The target was the EndoU domain-containing protein from Bacillaceae.

Target sequence, whose residues carry no prefix: KTGLNLGEGKAGNDGVELGTKGTGNDSIFSKGAMKHIFHGEVNKKRNTVGYHHESMMGGKIIEVTDPPNQYGVYRAIVEIEGKGKRVPSTFFPKNWNRVQVVDAIKQVYQNKRLIKDNLYEGTLPNGMRIQMRLDSEGKVKTAYPMY

Starting antibody Fv, with its heavy (H:) and light (L:) chains each numbered sequentially: VH: EVKLEESGGGLVQPGGSMKLSCAASGFNSDDSAIDWVRQSPEKGLEWVAEIIQEFGESAIHYAESVKGRFTVSRDDSKSSVYLQMNSLRAEDTGIYYCSGDYLDYWGQGTLVTVSA VL: QVVLTQSPGIMSASPGEKVTITCSASSSRSSMYWFQQKPGTSPKLWIYSTNKLESGVPARFRGSGSGTSYSLTISRMEAEDAATYYCQQDSYNSWTFGGGTKLEIK

This is the structural model for those sequences.
């Protein structure tokens, strides 16, 4: 019995497949969004971006800078692929599983409003705000909660 | 095209104050990083401070040698970043550059001389 | 804090010579960056992520290394390569530069 939980799942799985694995063209997520949100990535020459939930071993918490608020959202300085991110990451609640993160993003996607350029924001019924960046096809490239 | 131009340098006495400006055209105010780096014959290149905005996330960092004395700020309406330098010391003398996109783009520099 | 030590401090090379400049870090790094600076100009990013050449950098340049030992190599020196080269390390909240290597043409 390992800590590896690759959605063997069905138990607790409400029909949302993580990474609607590039086979589903109905997904609101662009290719690579799951890696960005759950692992983070190094882009450009030295900038690291993403990593908004602690469900994977891709990123590493260096220091929590803001403890969980009333929504369970917290902020921390992180490393991604051995490189320190220059801004804190803001995290979805640690006690959520991946399905809950994906469902929250999908929920706010339905009622999102444009902030500017490719940046949108929506609010969950409990008051948690979630921002997302969309690609030119309107698919989610990344999403993160607001602290 | 991103362009950076520093201004505000000059002669100042120890203990004095000075404000440097970095005019940054072509930067997206919601997704930008600006760093101040100084250069002197004695210390070579020395990173000083950084102000970053990445949609919903932001940071300001300072080198230990300037914490408490220097403040970085930005004014998006003027596409400018500022370095307020207080309690200046002789060792703060040097050419001050602003640099964008994580040290990828550099201005021409402005000379700050701290001398009695 | 991470200290970067460059060697040599100054060197000369004839056209066509192979040049190697080294950068030693006081602790292990995941990557190294290099800047070129000519007199009267600002530094220019030259090599990033240890071994990737910035746009416009001639292919005769090469970056390499890992851990605490990094180098910049020019396979065949040209007069235009005379400059000062700085290594630079990244970390999440600071940058540190080496002391520089002044490369002169003979």
């Amino acid at each position: 019995k390992t800590g590896l939980n690759l959605g063997e799942g069905k138990a607790g799985n409400d029909g949302v497949e993580l990474g609607t694995k590039g086979t589903g063209n109905d997904s609101i997520f662009s290719k690579g969004a799951m890696k960005h949100i759950f692992h983070g990535e190094v882009n450009k020459k030295r900038n690291t971006v993403g990593y908004h939930h602690e469900s994977m071993m891709g990123g590493k918490i260096i220091e929590v800078t803001d403890p969980p608020n009333q929504y369970g959202v917290y902020r921390a300085i992180v490393e991604i692929e051995g490189k320190g991110k220059r801004v804190p990451s803001t995290f979805f609640p640690k006690n959520w599983n991946r399905v809950q993160v994906v469902d929250a993003i999908k929920q706010v996607y339905q009622n999102k409003r444009l902030i500017k350029d490719n940046l949108y924001e929506g609010t969950l019924p409990n008051g948690m705000r979630i921002q997302m960046r969309l690609d030119s096809e309107g698919k989610v490239k990344t999403a993160y909660p607001m602290y | 095209e991103v362009k950076l131009e520093e201004s505000g340098g000059g002669l100042v006495q120890p203990g004095g104050s000075m404000k440097l400006s970095c005019a940054a055209s072509g930067f997206n105010s919601d997704d930008s990083a600006i760093d101040w780096v100084r250069q002197s014959p004695e210390k070579g290149l020395e990173w000083v401070a950084e102000i970053i905005q990445e949609f919903g996330e932001s940071a300001i960092h300072y080198a230990e040698s300037v914490k408490g004395r220097f403040t970085v700020s930005r004014d998006d309406s003027k596409s400018s970043v500022y370095l307020q330098m207080n309690s200046l010391r002789a060792e703060d003398t040097g050419i001050y550059y602003c640099s964008g996109d994580y040290l990828d783009y550099w201005g021409q520099g402005t000379l700050v001389t701290v001398s009695a | 804090q991470v200290v970067l030590t460059q060697s040599p401090g100054i060197m000369s090379a004839s056209p066509g010579e192979k040049v190697t400049i080294t950068c030693s870090a006081s602790s292990s790094r995941s990557s190294m960056y290099w800047f070129q600076q000519k007199p009267g100009t600002s530094p220019k990013l030259w090599i990033y992520s240890t071994n990737k050449l910035e746009s416009g950098v001639p292919a005769r340049f090469r970056g390499s290394g890992s851990g605490t030992s990094y180098s910049l190599t020019i396979s065949r020196m040209e007069a235009e390569d005379a400059a000062t080269y700085y290594c630079q390390q990244d970390s999440y909240n600071s940058w540190t530069f080496g002391g520089g290597t002044k490369l002169e043409i003979k």

All structures and effects on binding were computed by modelling rather than measured.

The first candidate, L:Tyr92→Pro, looked in prediction no different in binding from the starting design, which remained the template, the best design so far. The tyrosine, in CDR-L3, had rested against Ile77 and Gly84 of the target. Proline gave up Ile77 but retained Gly84 and the main-chain hydrogen bond to Arg86, suggesting that the aromatic ring was dispensable.

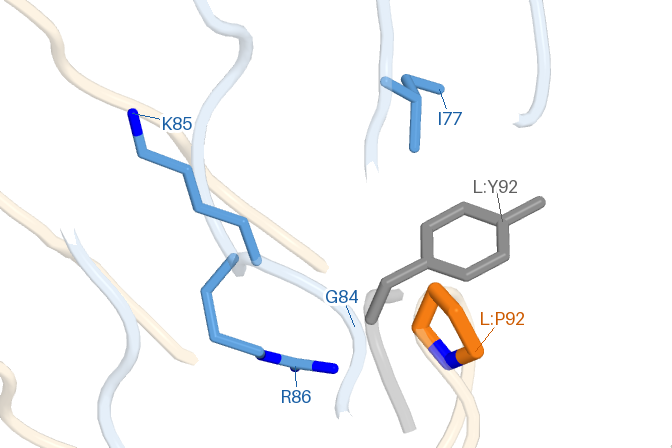
L:Tyr92→Pro is shown near Ile77, Gly84, Lys85 and Arg86, with the old side chain in gray, the new one in orange and target residues in blue. In every panel, a dashed line is a polar contact in that particular model; some don't hold up in repeat predictions, and the text doesn't count them.

The predicted grip of the L:Trp95→Glu variant neither tightened nor loosened, and the template was retained. This CDR-L3 tryptophan had lain against Arg46 and Arg86. Glutamate lost Arg46 but formed a salt bridge with Arg86, as did the nearby L:Asp90. Charge pairing may have compensated for the missing ring and for lost hydrogen bonds, including those between Arg86 and both H:His61 and L:Tyr92.

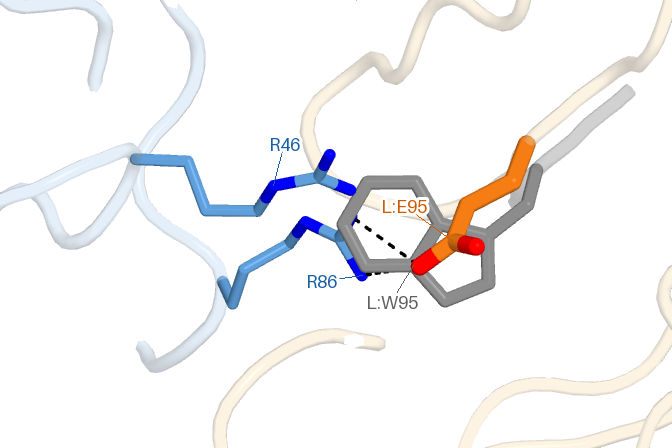
L:Trp95→Glu is shown with target residues Arg46 and Arg86.

Variant L:Tyr48→Phe behaved in the model as a binder equivalent to the template and was not adopted. Either ring at this framework position lay against Lys45, so the hydroxyl group appeared to contribute little.

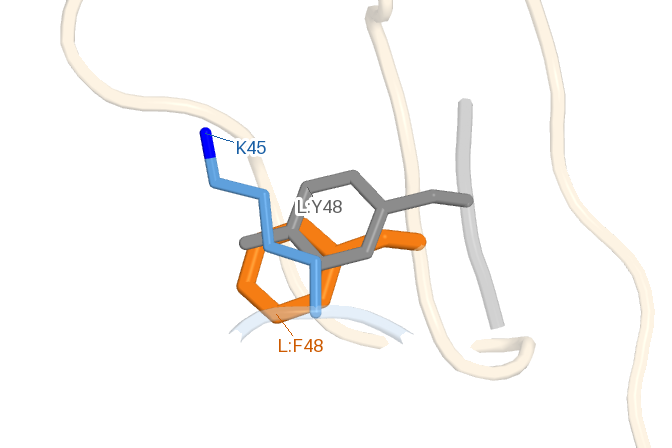
L:Tyr48→Phe is shown beside target residue Lys45.

When L:Trp95→Tyr was introduced, predicted binding improved, and this candidate became the template. Tyrosine contacted Arg46 and Arg86 just as tryptophan had, while hydrogen bonds from H:Glu54 to Asn47 and from the L:Tyr92 backbone to Arg86 disappeared. The contacts therefore did not explain the gain, although a smaller aromatic ring may have fitted more comfortably beside the arginines.

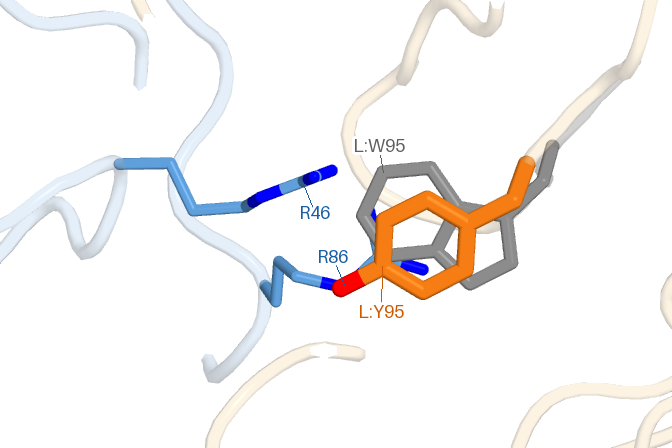
L:Trp95→Tyr is shown with Arg46 and Arg86 of the target.

With H:Phe55→Trp + L:Tyr33→Met + L:Tyr48→Gln, engagement of the target was expected to be preserved, and the template stood. In CDR-H2, tryptophan met the same Leu119 and Arg133 as phenylalanine. In CDR-L1, methionine stayed against Arg46 but could not reproduce the tyrosine's hydrogen bond to the Lys45 backbone. Glutamine left Lys45 and only grazed Lys44 and Arg46. A new salt bridge from H:Asp101 to Lys45 may have offset these losses.

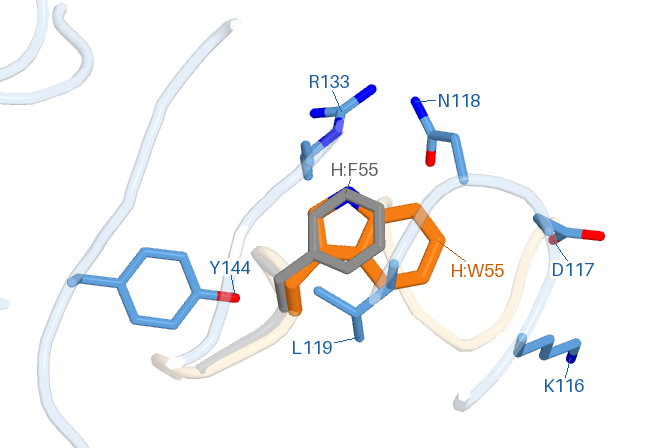
H:Phe55→Trp is shown among target residues Lys116, Asp117, Asn118, Leu119, Arg133 and Tyr144.

On balance, the L:Tyr48→Ser mutant looked computationally as good as the template, but no better, and was set aside. The short serine made no lasting contact with the target, and H:Asp104 also lost its packing against Lys45, while the H:Phe55 backbone gained a hydrogen bond to Tyr144. Tolerance of so small a residue implied that covering Lys45 with a ring was not essential.

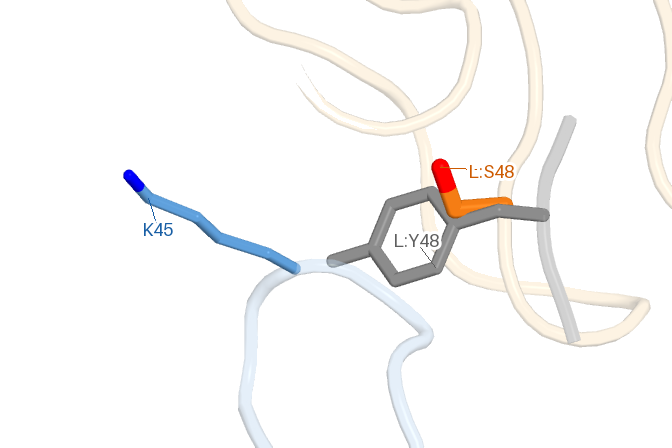
L:Tyr48→Ser is shown near target residue Lys45.

The modelled grip of the H:Ile52→Val + L:Asp90→Glu variant was essentially unchanged, so neither replacement was kept. Valine, in CDR-H2, still touched Val87 but no longer reached Arg86. The longer glutamate in CDR-L3 maintained the salt bridge to Lys83 and added another to Arg46, while L:Ser94 lost its main-chain hydrogen bond to Arg86. Gains and losses may have cancelled.

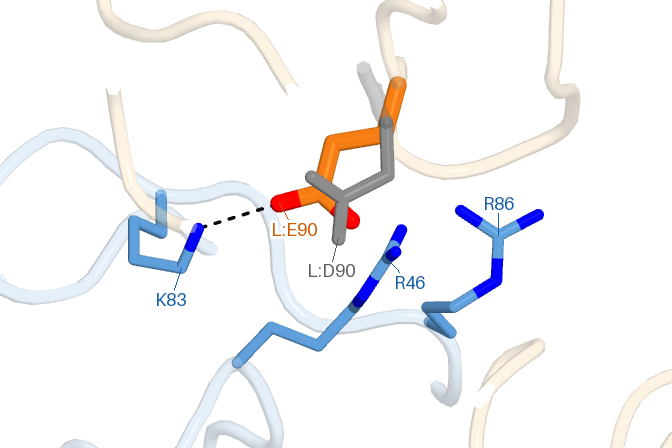
L:Asp90→Glu is shown with target residues Arg46, Lys83 and Arg86.

Variant H:Glu54→Gln + H:Phe55→Tyr was predicted to behave as an improved binder and became the new template. In this part of CDR-H2, glutamate had touched only Val87. Glutamine kept that contact, added Val49, and hydrogen-bonded to Asn47 and the Thr48 backbone, plausibly because an amide can donate hydrogen bonds where a carboxylate cannot. Tyrosine remained against Arg133 but exchanged Leu119 for His36, Val49 and Thr142, and its backbone bonded to Tyr144. Meanwhile H:Asp30 moved from Lys116 to form salt bridges with Arg133 and Lys141 and a hydrogen bond with Asn118. The heavy chain appeared more fully seated, though neither replacement could be credited separately.

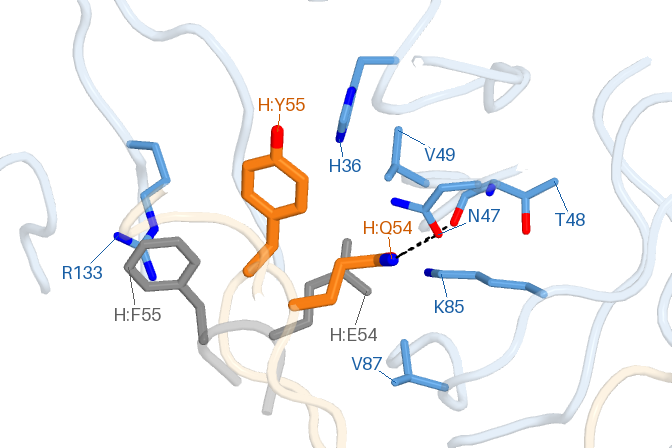
H:Phe55→Tyr and H:Glu54→Gln are shown with target residues His36, Asn47, Thr48, Val49, Lys85, Val87 and Arg133.

When H:Tyr102→Phe + H:Leu103→Gly + L:Tyr95→His was introduced, computed binding declined, and the candidate was discarded. In CDR-H3, phenylalanine preserved the packing against Arg46, Asn47 and Arg86 and added Lys44, but lacked the hydroxyl needed to hydrogen-bond to Asn47. Glycine removed a marginal contact with Arg46 and probably made the loop more flexible. Histidine held Arg86 but lost Arg46, and H:Asp30 parted from Asn118 and Lys141. Weaker support around Arg46 and Asn47 was a plausible cause, but no single replacement could be blamed.

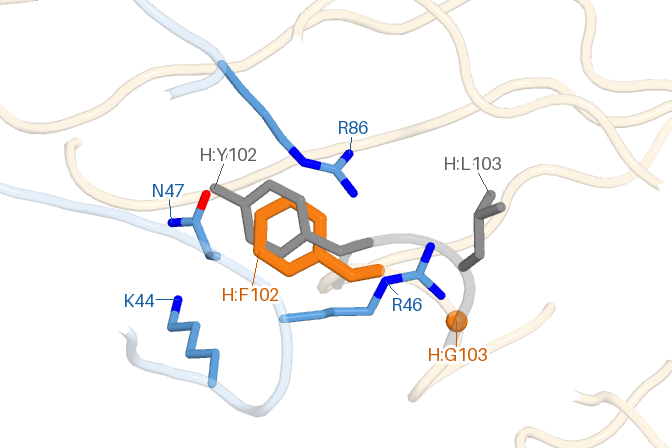
H:Tyr102→Phe and H:Leu103→Gly are shown near target residues Lys44, Arg46, Asn47 and Arg86.

If the binder took on H:Gln54→Asp + H:Tyr55→Trp, its engagement was predicted to stay at about the same level, so the template was kept. Aspartate lost the glutamine's hydrogen bonds and merely brushed Val49, Lys85 and Val87, while tryptophan retained only Arg133. H:Asp30 returned to Lys116, close to the like-charged Asp117, and H:Glu57 gained a salt bridge with Lys85. The contacts did not readily explain why such losses cost so little, which cautioned against treating any of them as essential.

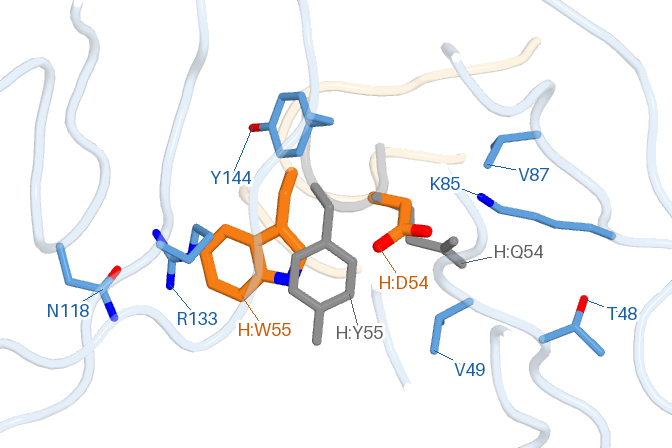
H:Tyr55→Trp and H:Gln54→Asp are shown with target residues Thr48, Val49, Lys85, Val87, Asn118, Arg133 and Tyr144.

The H:Glu50→Tyr + H:Glu57→Ile + L:Ser91→Gln mutant looked like a large step backward in predicted binding and was rejected. H:Tyr50 still lay against Arg86 and bonded to its backbone, but could not replace the glutamate's salt bridge. H:Ile57 kept contact with Val87 and Pro88 while forfeiting a salt bridge to Arg75 and a hydrogen bond to Thr90. In CDR-L3, glutamine lost the serine's main-chain bond to Arg86 and found no stable partner. Although H:Asp35 now paired with Arg86, stripping the CDR-H2 carboxylates from so basic a surface probably contributed to the decline. The individual effects remained unresolved.

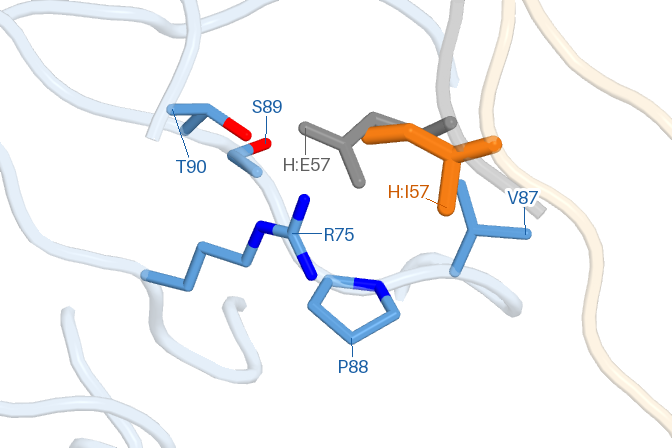
H:Glu57→Ile is shown with target residues Arg75, Val87, Pro88, Ser89 and Thr90.

The grip of the H:Ile52→Arg + H:Leu103→Pro + L:Ser94→Tyr variant loosened in the model, and the template again stood. Arginine kept the isoleucine's contacts with Arg86 and Val87 and hydrogen-bonded to Asn47, which H:Gln54 released, but it placed a positive charge beside Arg86. Proline lost the leucine's faint contact with Arg46, and the CDR-L3 tyrosine only skimmed Arg86, to which the serine backbone had bonded. Charge repulsion was a reasonable suspect, although altered loop geometry could also have been responsible.

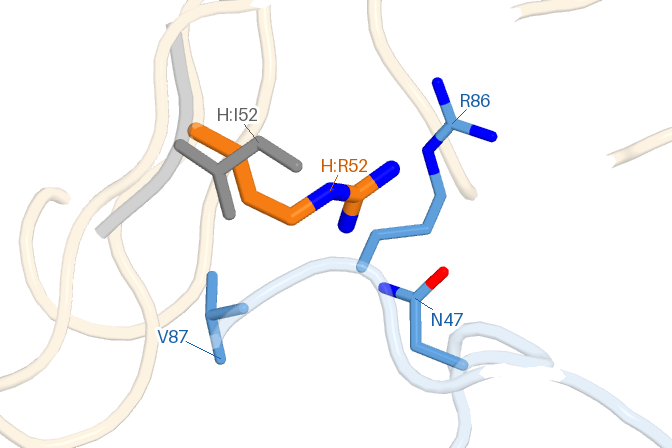
H:Ile52→Arg is shown with target residues Asn47, Arg86 and Val87.

Variant H:Asp30→Glu + L:Ser31→Glu + L:Tyr48→Ile behaved as a stronger binder in the prediction and replaced the template. In CDR-H1, glutamate maintained the bonds to Asn118 and Lys141 and still lay against Arg133, though without that salt bridge. In CDR-L1, the serine's hydrogen bond to Lys83 became a salt bridge. Isoleucine scarcely reached Lys45, consistent with the earlier tolerance at that position. H:Asp31 and H:Tyr102 gained contact with Lys44, whereas L:Tyr33 and L:Ser49 lost hydrogen bonds to the Lys45 backbone. The added negative charge facing Lys83 offered a plausible explanation, but was not tested alone.

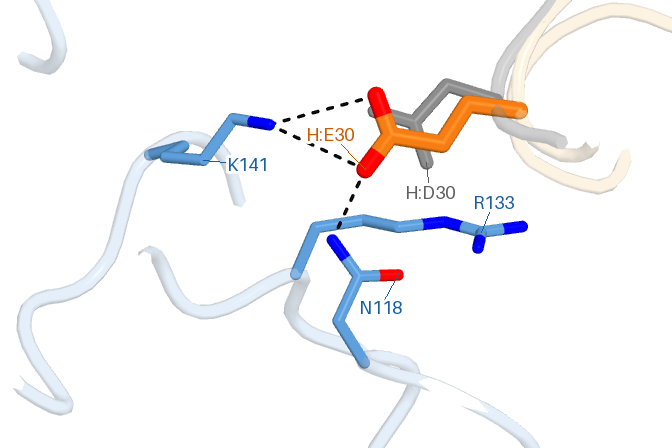
H:Asp30→Glu is shown with target residues Asn118, Arg133 and Lys141.

When L:Tyr95→Ile was introduced, predicted binding fell, and the tyrosine was retained. In this template it had both rested against Arg86 and hydrogen-bonded to it, whereas isoleucine made only glancing contact. L:Asp90 gained a salt bridge to Arg86, but the new heavy-chain contacts with Lys44 were lost. Taken with the earlier replacements here, this suggested that the arginine was better met by a large aromatic ring or a carboxylate than by a branched aliphatic group.

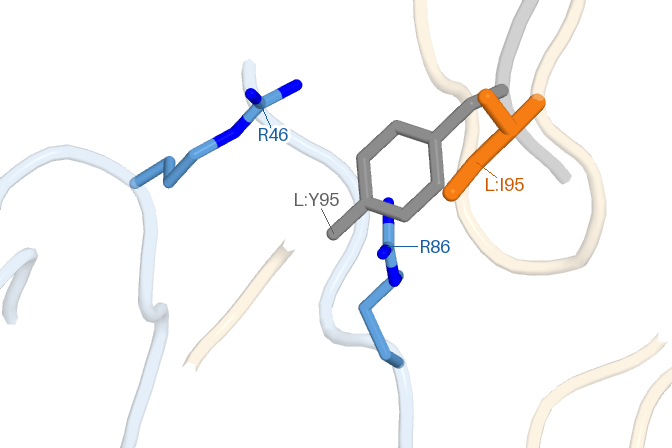
L:Tyr95→Ile is shown near target residues Arg46 and Arg86.

The best design overall thus carried H:Asp30→Glu + H:Glu54→Gln + H:Phe55→Tyr + L:Ser31→Glu + L:Tyr48→Ile + L:Trp95→Tyr. It was predicted to bind far better than the starting antibody, with moderate confidence in the modelled interface.

Final sequence: VH: EVKLEESGGGLVQPGGSMKLSCAASGFNSEDSAIDWVRQSPEKGLEWVAEIIQQYGESAIHYAESVKGRFTVSRDDSKSSVYLQMNSLRAEDTGIYYCSGDYLDYWGQGTLVTVSA VL: QVVLTQSPGIMSASPGEKVTITCSASSSRSEMYWFQQKPGTSPKLWIISTNKLESGVPARFRGSGSGTSYSLTISRMEAEDAATYYCQQDSYNSYTFGGGTKLEIK

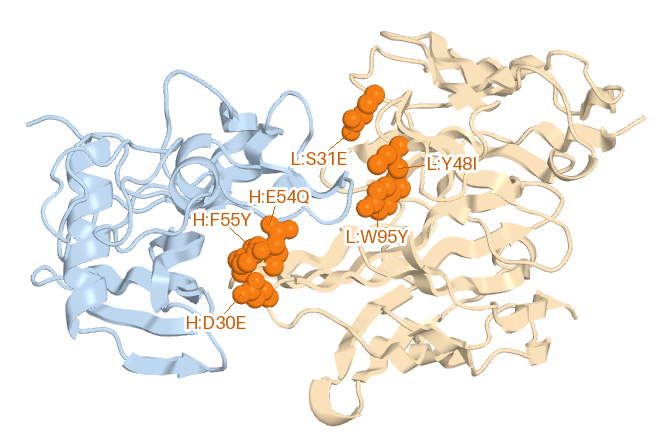
The whole final complex is shown with the target in pale blue, the binder in pale orange and side chains that differ from the start as orange spheres.

Overall, the predictions favored a binder that met this lysine- and arginine-rich surface with carboxylates and tyrosines. Arg86 was central, engaged by H:Glu50, H:Ile52, H:Tyr102, L:Tyr95 and the CDR-L3 backbone. Acidic residues also paired H:Glu57 with Arg75, H:Glu30 with Lys141, H:Asp101 with Lys44, H:Asp104 and L:Glu54 with Lys45, L:Glu31 with Lys83, and L:Asp90 with Arg46 and Lys83. Tyrosine at L:95 was the only gain traced to a single replacement. H:Gln54 and H:Tyr55 were favored together near Val49, and a hydroxyl at H:102 suited Asn47, whereas L:48 and L:92 did not need their rings. The predictions argued against isoleucine at L:95 and, less specifically because the changes came in combination, against removing the acids at H:50 and H:57, placing a positive charge at H:52, enlarging the serines at L:91 and L:94, or putting glycine or proline at H:103.